# Reshaping a nanobody against a bacterial S23 ribosomal protein

Our target was a bacterial S23 ribosomal protein, or possibly one domain of it: MEKIRNFRDLEIWKLGKSIVVDVYRATKGFPKEEIYGLVSQMRRAAVSIPSNIAEGFNRKHNAEYRQFLYVALGSCAELETHVEIAHDLAFVMVAQRDELLERLDHESKMLRNLIKRL

Our starting nanobody, numbered sequentially along its chain: DVQLVESGGGLVQPGGSLRLSCAASGRTISNYATGWFRQAPGKEREFVVAILFDITSKDAVSLEGRFTISRDNAKNTVYLQINSLRPEDTAVYYCASVPIGELLFGDDESEYAYWGQGTLVTVSS

Folding the sequences together gives this model.
């Protein structure tokens, strides 16, 4: 039986949303002077991932869908950079960095594979 | 290639519990999504539940929280805990897997590349 599909059914969206939650939790303990610095940048990059997946899914044409997926993929790379910097500054521990990077790697692979199919 | 072997099926009374195992060989399960499907006598195979990471991806509508999926990466094994068993749960249970990167929705059997032979669960009335 065919189902009516929603962007919420996409595994890349679910993983992207879980990454947002992880980033908010990880950045909660950052120094107060970073509220408008690295905290703000990390949270914005994280939220961009599932947001662009959802917007692209609702687009009529695959070319538009692909464009939004590329934005999401770029946000993954941006957030990966932020996570590495946060670890270099001792704001996150190596275990947190490694887990976030692993989830972002999976998200990036899923995004690339979906893009290839369009 | 990934090879999957289900085990843990058997005959149980209504209200009982079983834990099914899906042992993987050939590759580690950490790079794969794993789903459980079942086929009751005379019916089409239906989706039960899937896991990608440590996150349950989706449940079938009629499960009412009675089925729990989990993963043990060290043993390269995925488990399906089935509680409060009912006669309508009688079916052959299959595990299936696909590289995580290939999954879109997770509840469509056509997305899964590798399948076990199945393990029979019989719930006597």
């Amino acid at each position: 039986m065919e189902k009516i599909r929603n962007f919420r059914d996409l595994e890349i969206w679910k993983l992207g949303k879980s990454i947002v939650v992880d980033v908010y939790r990880a950045t909660k303990g950052f120094p107060k002077e970073e509220i408008y610095g690295l905290v703000s940048q990390m949270r914005r990059a994280a939220v961009s991932i599932p947001s662009n997946i959802a917007e692209g899914f609702n687009r009529k044409h695959n070319a538009e869908y692909r464009q939004f997926l590329y934005v999401a993929l770029g946000s993954c790379a941006e957030l990966e950079t932020h996570v590495e910097i946060a670890h270099d500054l001792a704001f996150v521990m190596v275990a947190q960095r490694d887990e976030l990077l692993e989830r972002l790697d999976h998200e990036s692979k899923m995004l690339r594979n979906l893009i290839k199919r369009l | 290639d990934v090879q999957l072997v289900e085990s843990g099926g058997g005959l149980v009374q209504p209200g009982g519990s079983l834990r099914l195992s899906c042992a993987a060989s050939g590759r580690t399960i950490s790079n794969y999504a794993t789903g459980w499907f079942r086929q009751a006598p005379g019916k089409e195979r239906e989706f039960v539940v899937a896991i990608l990471f440590d996150i349950t991806s989706k449940d079938a509508v009629s499960l009412e929280g009675r089925f729990t999926i989990s993963r043990d990466n060290a043993k390269n094994t995925v488990y399906l805990q089935i509680n409060s068993l009912r006669p309508e749960d009688t079916a052959v249970y299959y595990c299936a897997s696909v590289p995580i990167g290939e999954l879109l929705f997770g509840d469509d059997e056509s997305e899964y590349a590798y399948w076990g032979q199945g393990t029979l669960v019989t719930v006597s009335s």

Every structure and outcome you will meet here was computed, and none was measured at the bench.

## 1. D107→N

We began in the nanobody's CDR3, where D107→N was predicted to weaken binding. The aspartate had formed salt bridges with the target's K3 and R5, and without it the complex could not be placed reliably. Asparagine is nearly the same shape but neutral, so the charge probably mattered. The starting design remained the parent.

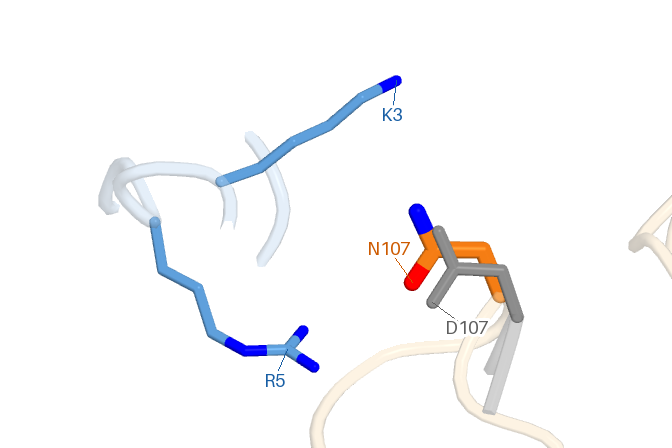
D107→N beside target K3 and R5, with the old side chain gray, the new one orange and target residues blue. Dashes in these pictures mark polar contacts in a single prediction; the text goes by what most predictions agree on, which may be fewer bonds.

## 2. S57→F

With S57→F, in CDR2, predicted affinity fell sharply. The serine had only grazed the target's E11 and K14, and the variant's pose was too uncertain to read. Perhaps a large, oily ring fitted poorly beside those charged side chains. The serine stayed.

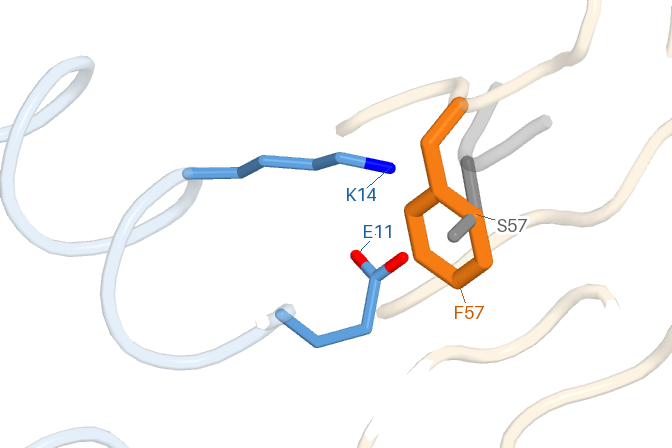
S57→F with target E11 and K14.

## 3. N31→S

Over in CDR1, N31→S left the prediction essentially unchanged. The asparagine had brushed the target's H106, while the shorter serine made no lasting contact. That light touch apparently contributed little, and the swap was not kept.

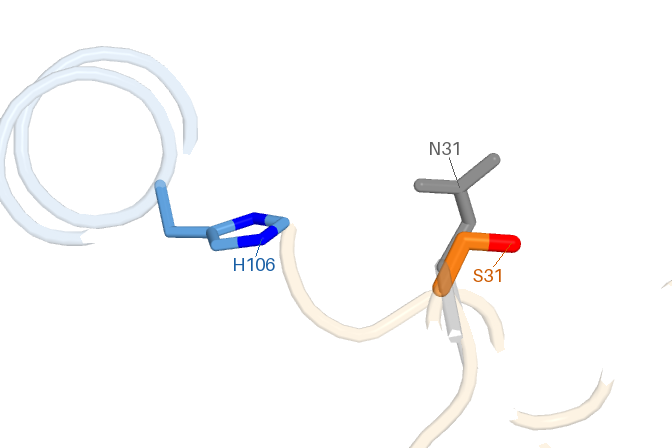
N31→S with target H106.

## 4. I100→Y

Back in CDR3, I100→Y was expected to enhance affinity. The isoleucine had rested against the target's M110, yet the tyrosine only skimmed it. Aromatic rings often sit well beside methionine, but these contacts did not explain the gain. This variant became the parent.

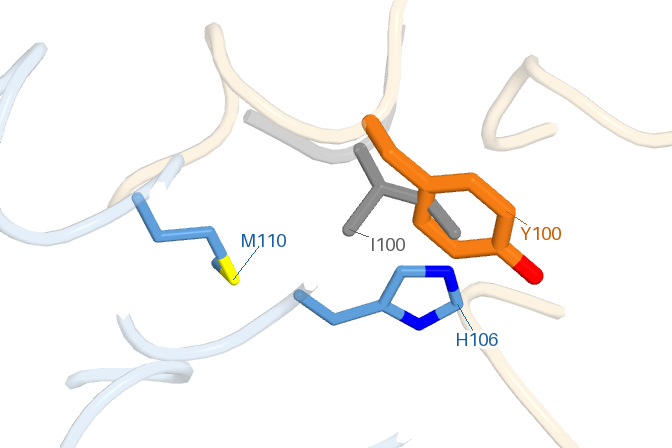
I100→Y with target H106 and M110.

## 5. D107→E

The modelled interaction got weaker with D107→E. Glutamate kept the salt bridge to the target's R5 but lost K3, and it brought its charge near the acidic D9 and E11. A new backbone hydrogen bond from the nanobody's G106 to E11 did not compensate. The extra carbon probably misplaced the charge, and aspartate stayed.

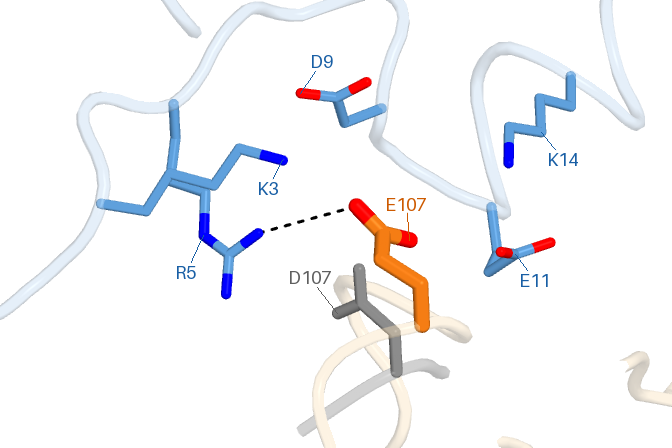
D107→E with target K3, R5, D9, E11 and K14.

## 6. G101→S

The CDR3 swap G101→S came out ahead in the prediction. Serine preserved glycine's backbone hydrogen bond to the target's N113 and also nestled against K109, although the nanobody's F53 slipped away from the target's L15. Having a side chain here may have added surface or steadied the loop. S101 joined Y100 in the parent.

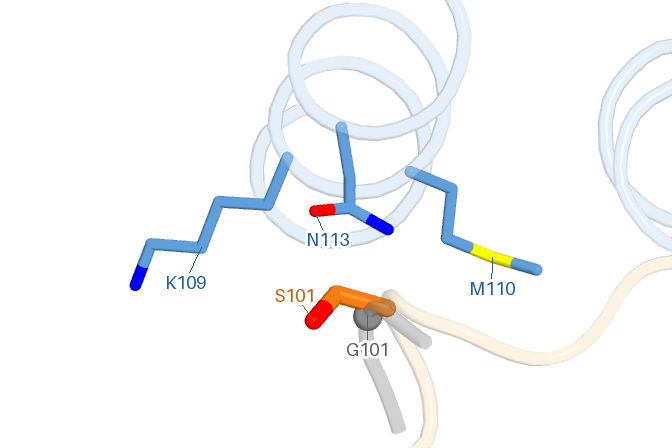
G101→S with target K109, M110 and N113.

## 7. Y100→A and S101→G

Together, Y100→A and S101→G were expected to reduce affinity. In this parent, the tyrosine lay across the target's H106, K109 and M110, whereas alanine hardly reached M110. Glycine held the backbone bond to N113 but gave up K109. We could not divide the loss between the swaps, though the second undid an earlier gain. Neither was kept.

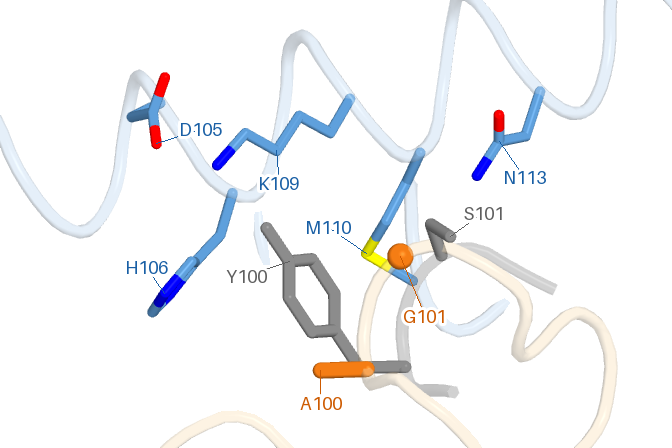
Y100→A and S101→G with target H106, K109, M110 and N113.

## 8. F105→Y

Predicted affinity hardly moved with F105→Y in CDR3. Both rings lay against the target's R5, D9 and L10, though only phenylalanine also reached the target's F57. The shared ring seemed to do the work, with nothing gained from the hydroxyl. The parent kept F105.

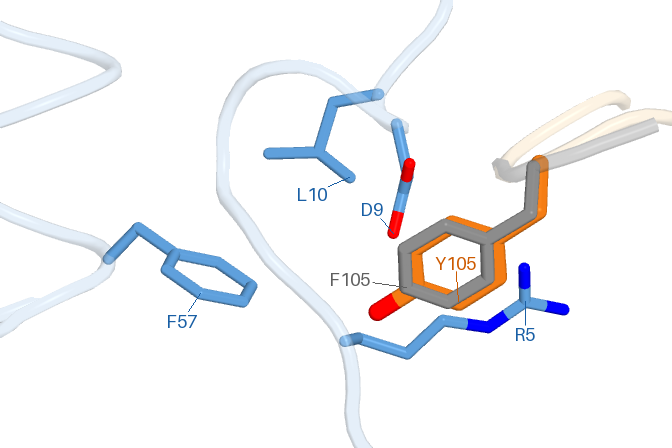
F105→Y with target R5, D9, L10 and F57.

## 9. S57→L and L104→F

Pairing S57→L in CDR2 with L104→F in CDR3 was predicted to weaken binding greatly. In this parent, S57 hydrogen-bonded to the target's E11 and made a backbone hydrogen bond with K14, whereas leucine merely leaned on E11.

At 104, phenylalanine retained the backbone bond to the target's E11 and the contact with L114, but traded L10 for R117. The nanobody's E102 also gained a salt bridge to R117. The lost serine bonds were a plausible cause, given the earlier S57→F result, but either swap could have contributed. Both were dropped.

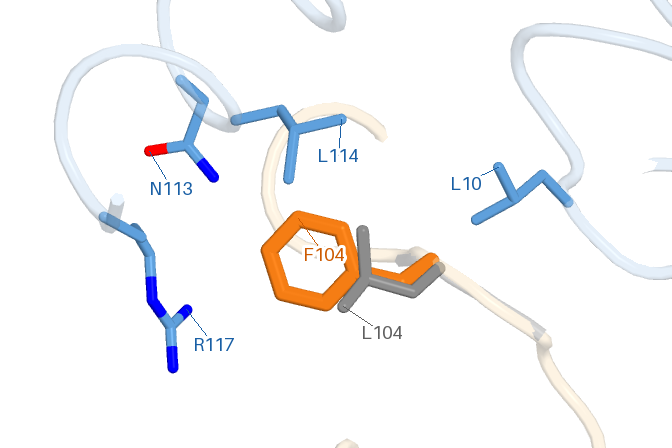
L104→F with target L10, N113, L114 and R117.

## 10. L104→N

On its own, L104→N fell far behind in the prediction. Leucine had sat against the target's L10 and L114 while its backbone hydrogen-bonded to the backbone of E11. With asparagine, no dependable pose emerged. The side chains are similar in size, so the likely trouble was a polar amide in a hydrophobic spot. Leucine stayed.

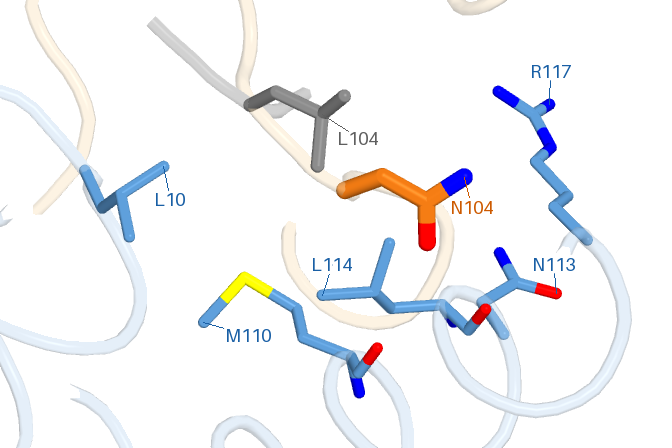
L104→N with target L10, M110, N113, L114 and R117.

## 11. L103→V

One position earlier, L103→V made no real difference to the modelled interaction. Valine pressed against the target's E11, as leucine had, so the shorter hydrophobic side chain seemed sufficient. The parent was unchanged.

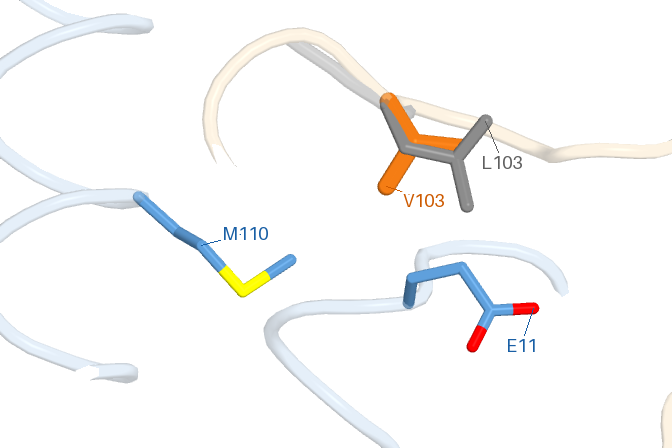
L103→V with target E11 and M110.

## 12. D54→S and G106→R

Predicted affinity rose with D54→S in CDR2 and G106→R in CDR3. Neither residue at 54 held on to the target, and nor had G106. The arginine, however, lay along the target's E11, forming a salt bridge and a backbone hydrogen bond with it, despite the positive K14 nearby.

Meanwhile, the nanobody's S101 gained contact with the target's M110 and a further hydrogen bond to N113. The contacts pointed toward arginine, but this variant alone could not separate the swaps. Both entered the parent.

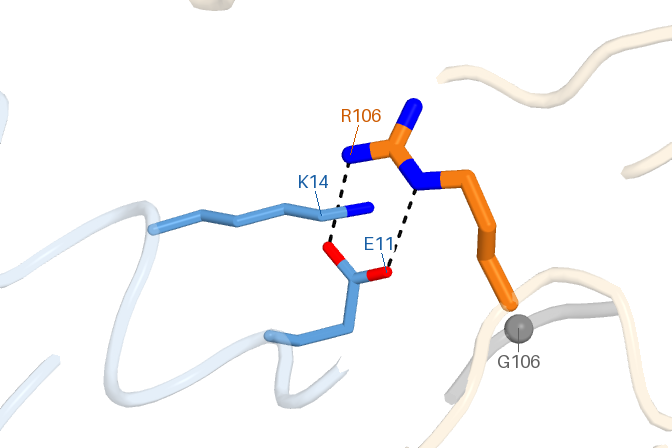
G106→R with target E11 and K14.

## 13. L52→K and F53→S

In CDR2, L52→K with F53→S made the modelled interaction weaker. Leucine had rested on the target's E11, and phenylalanine on L15 and H106. Neither replacement engaged the target, even though lysine might have paired with E11.

The nanobody's S101 also lost M110, and R106 lost its backbone bond to E11. This hydrophobic pair may therefore have helped seat CDR3, though the individual shares were unclear. Both original residues stayed.

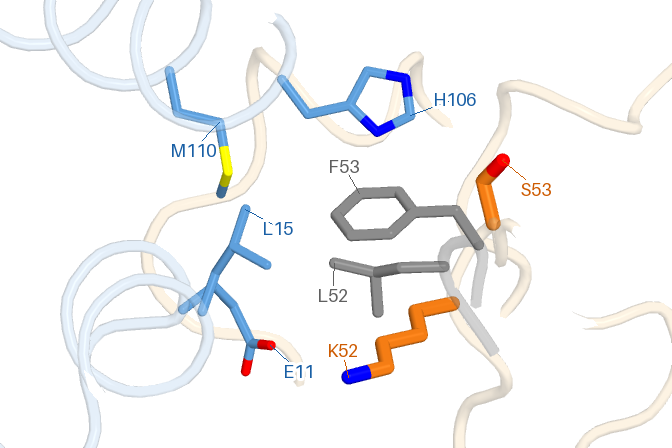
L52→K and F53→S with target E11, L15, H106 and M110.

## 14. R106→G

The reversal R106→G was expected to reduce affinity. Where arginine had gripped the target's E11, glycine scarcely met it. The nanobody's S101 lost M110 and its added hydrogen bond to N113, although Y100 picked up the target's K109. Because S54 remained in place, this comparison showed that arginine itself helped the prediction, and it stayed.

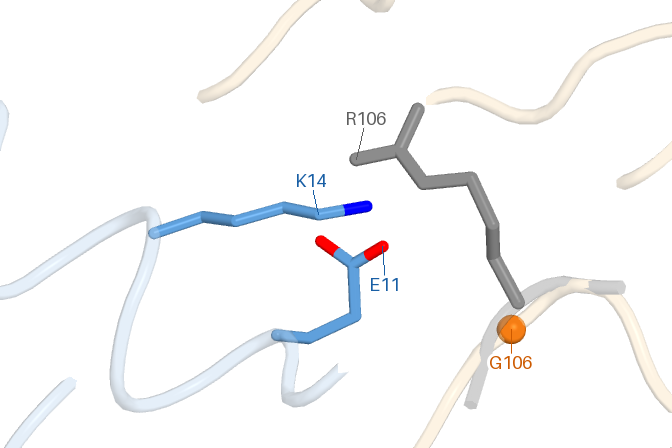
R106→G with target E11 and K14.

## 15. Y100→A

Made alone, Y100→A came out about level in the prediction. Tyrosine had covered the target's H106 and M110, while alanine just brushed M110, so the contacts did not explain the tie. Perhaps S101 and R106 now made the ring dispensable. The result also cast suspicion on S101→G in variant 7, though that had a different parent. Y100 was retained.

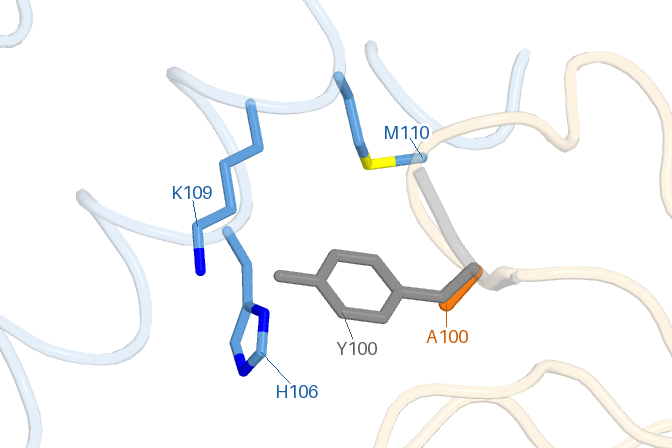
Y100→A with target H106, K109 and M110.

## 16. L104→F and D107→T

The combination of L104→F and D107→T was predicted to weaken binding. Phenylalanine kept leucine's backbone bond to the target's E11 and its contacts with L114 and R117, and added I12 and N113. Threonine gave up the salt bridges to K3 and R5.

Elsewhere, the nanobody's Y100 and S101 lost M110, and E102 lost its backbone bond to R117. The larger ring may have displaced the loop, but the missing charge could also account for the decline. Neither swap was kept.

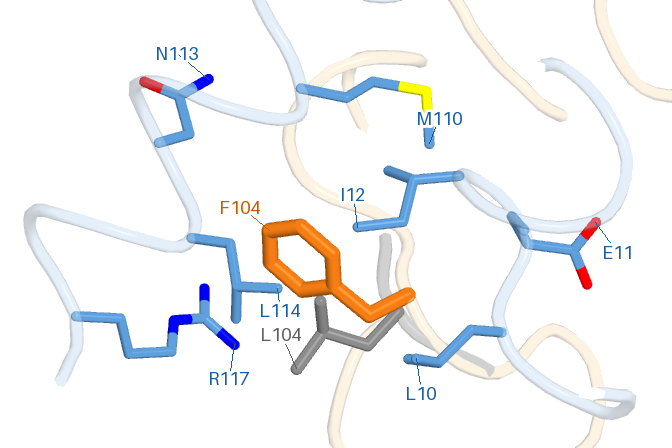
L104→F with target L10, E11, I12, M110, N113, L114 and R117.

## 17. S101→R

With S101→R, predicted affinity held roughly steady. Arginine kept the contact with the target's K109 and the backbone bond to N113, but lost M110 and serine's additional hydrogen bond. Those extras were apparently not essential, and the parent kept its serine.

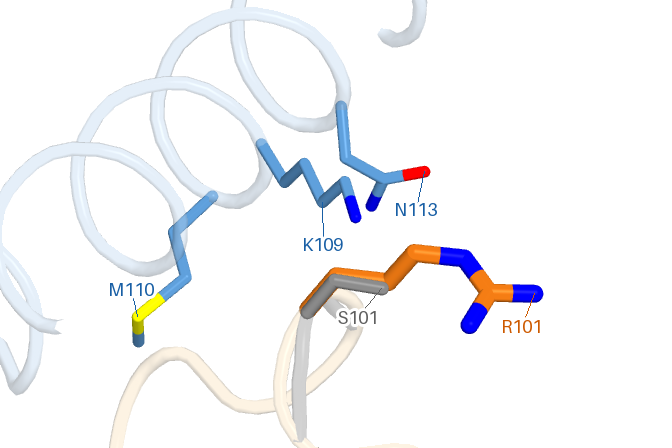
S101→R with target K109, M110 and N113.

## What this target wanted from a binder

The best design was variant 12, carrying D54→S, I100→Y, G101→S and G106→R. It came out far ahead of the start in the prediction, with a confidently modelled interface: DVQLVESGGGLVQPGGSLRLSCAASGRTISNYATGWFRQAPGKEREFVVAILFSITSKDAVSLEGRFTISRDNAKNTVYLQINSLRPEDTAVYYCASVPYSELLFRDDESEYAYWGQGTLVTVSS

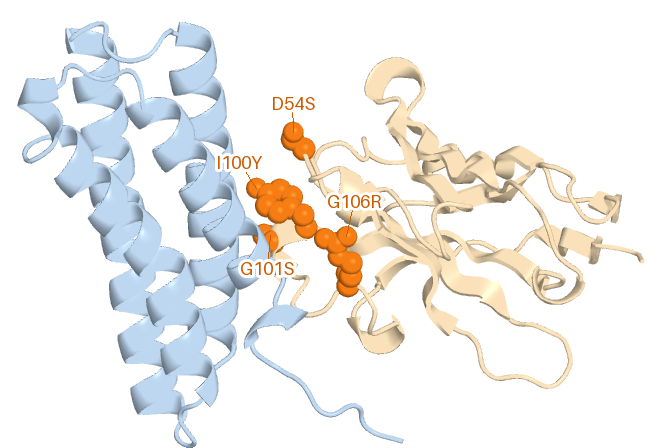
The final complex, with the target pale blue, the nanobody pale orange and side chains that differ from the start as orange spheres.

So what should you take home? CDR3 carried most of the interface. The predictions favored leucine at 104, beside the target's L114 and R117, with its backbone bonded to E11. They also favored well-placed charges: arginine at 106 for the target's E11, and aspartate at 107 for K3 and R5, where even glutamate fell short.

Other CDR3 positions were more forgiving. Serine beat glycine at 101, beside the target's K109 and N113, and arginine did about as well as serine. Either leucine or valine served at 103, and either phenylalanine or tyrosine at 105. Tyrosine beat isoleucine at 100, although alanine later matched it.

In CDR2, the predictions favored keeping the hydrophobic L52 and F53 pair and the small, polar S57, while S54 had no demonstrated benefit of its own. They argued against bulky hydrophobic residues at 57, a polar amide at 104 and a neutral residue at 107. Phenylalanine at 104 appeared only alongside other swaps, and both combinations lost ground in the prediction, even when the ring touched more of the target.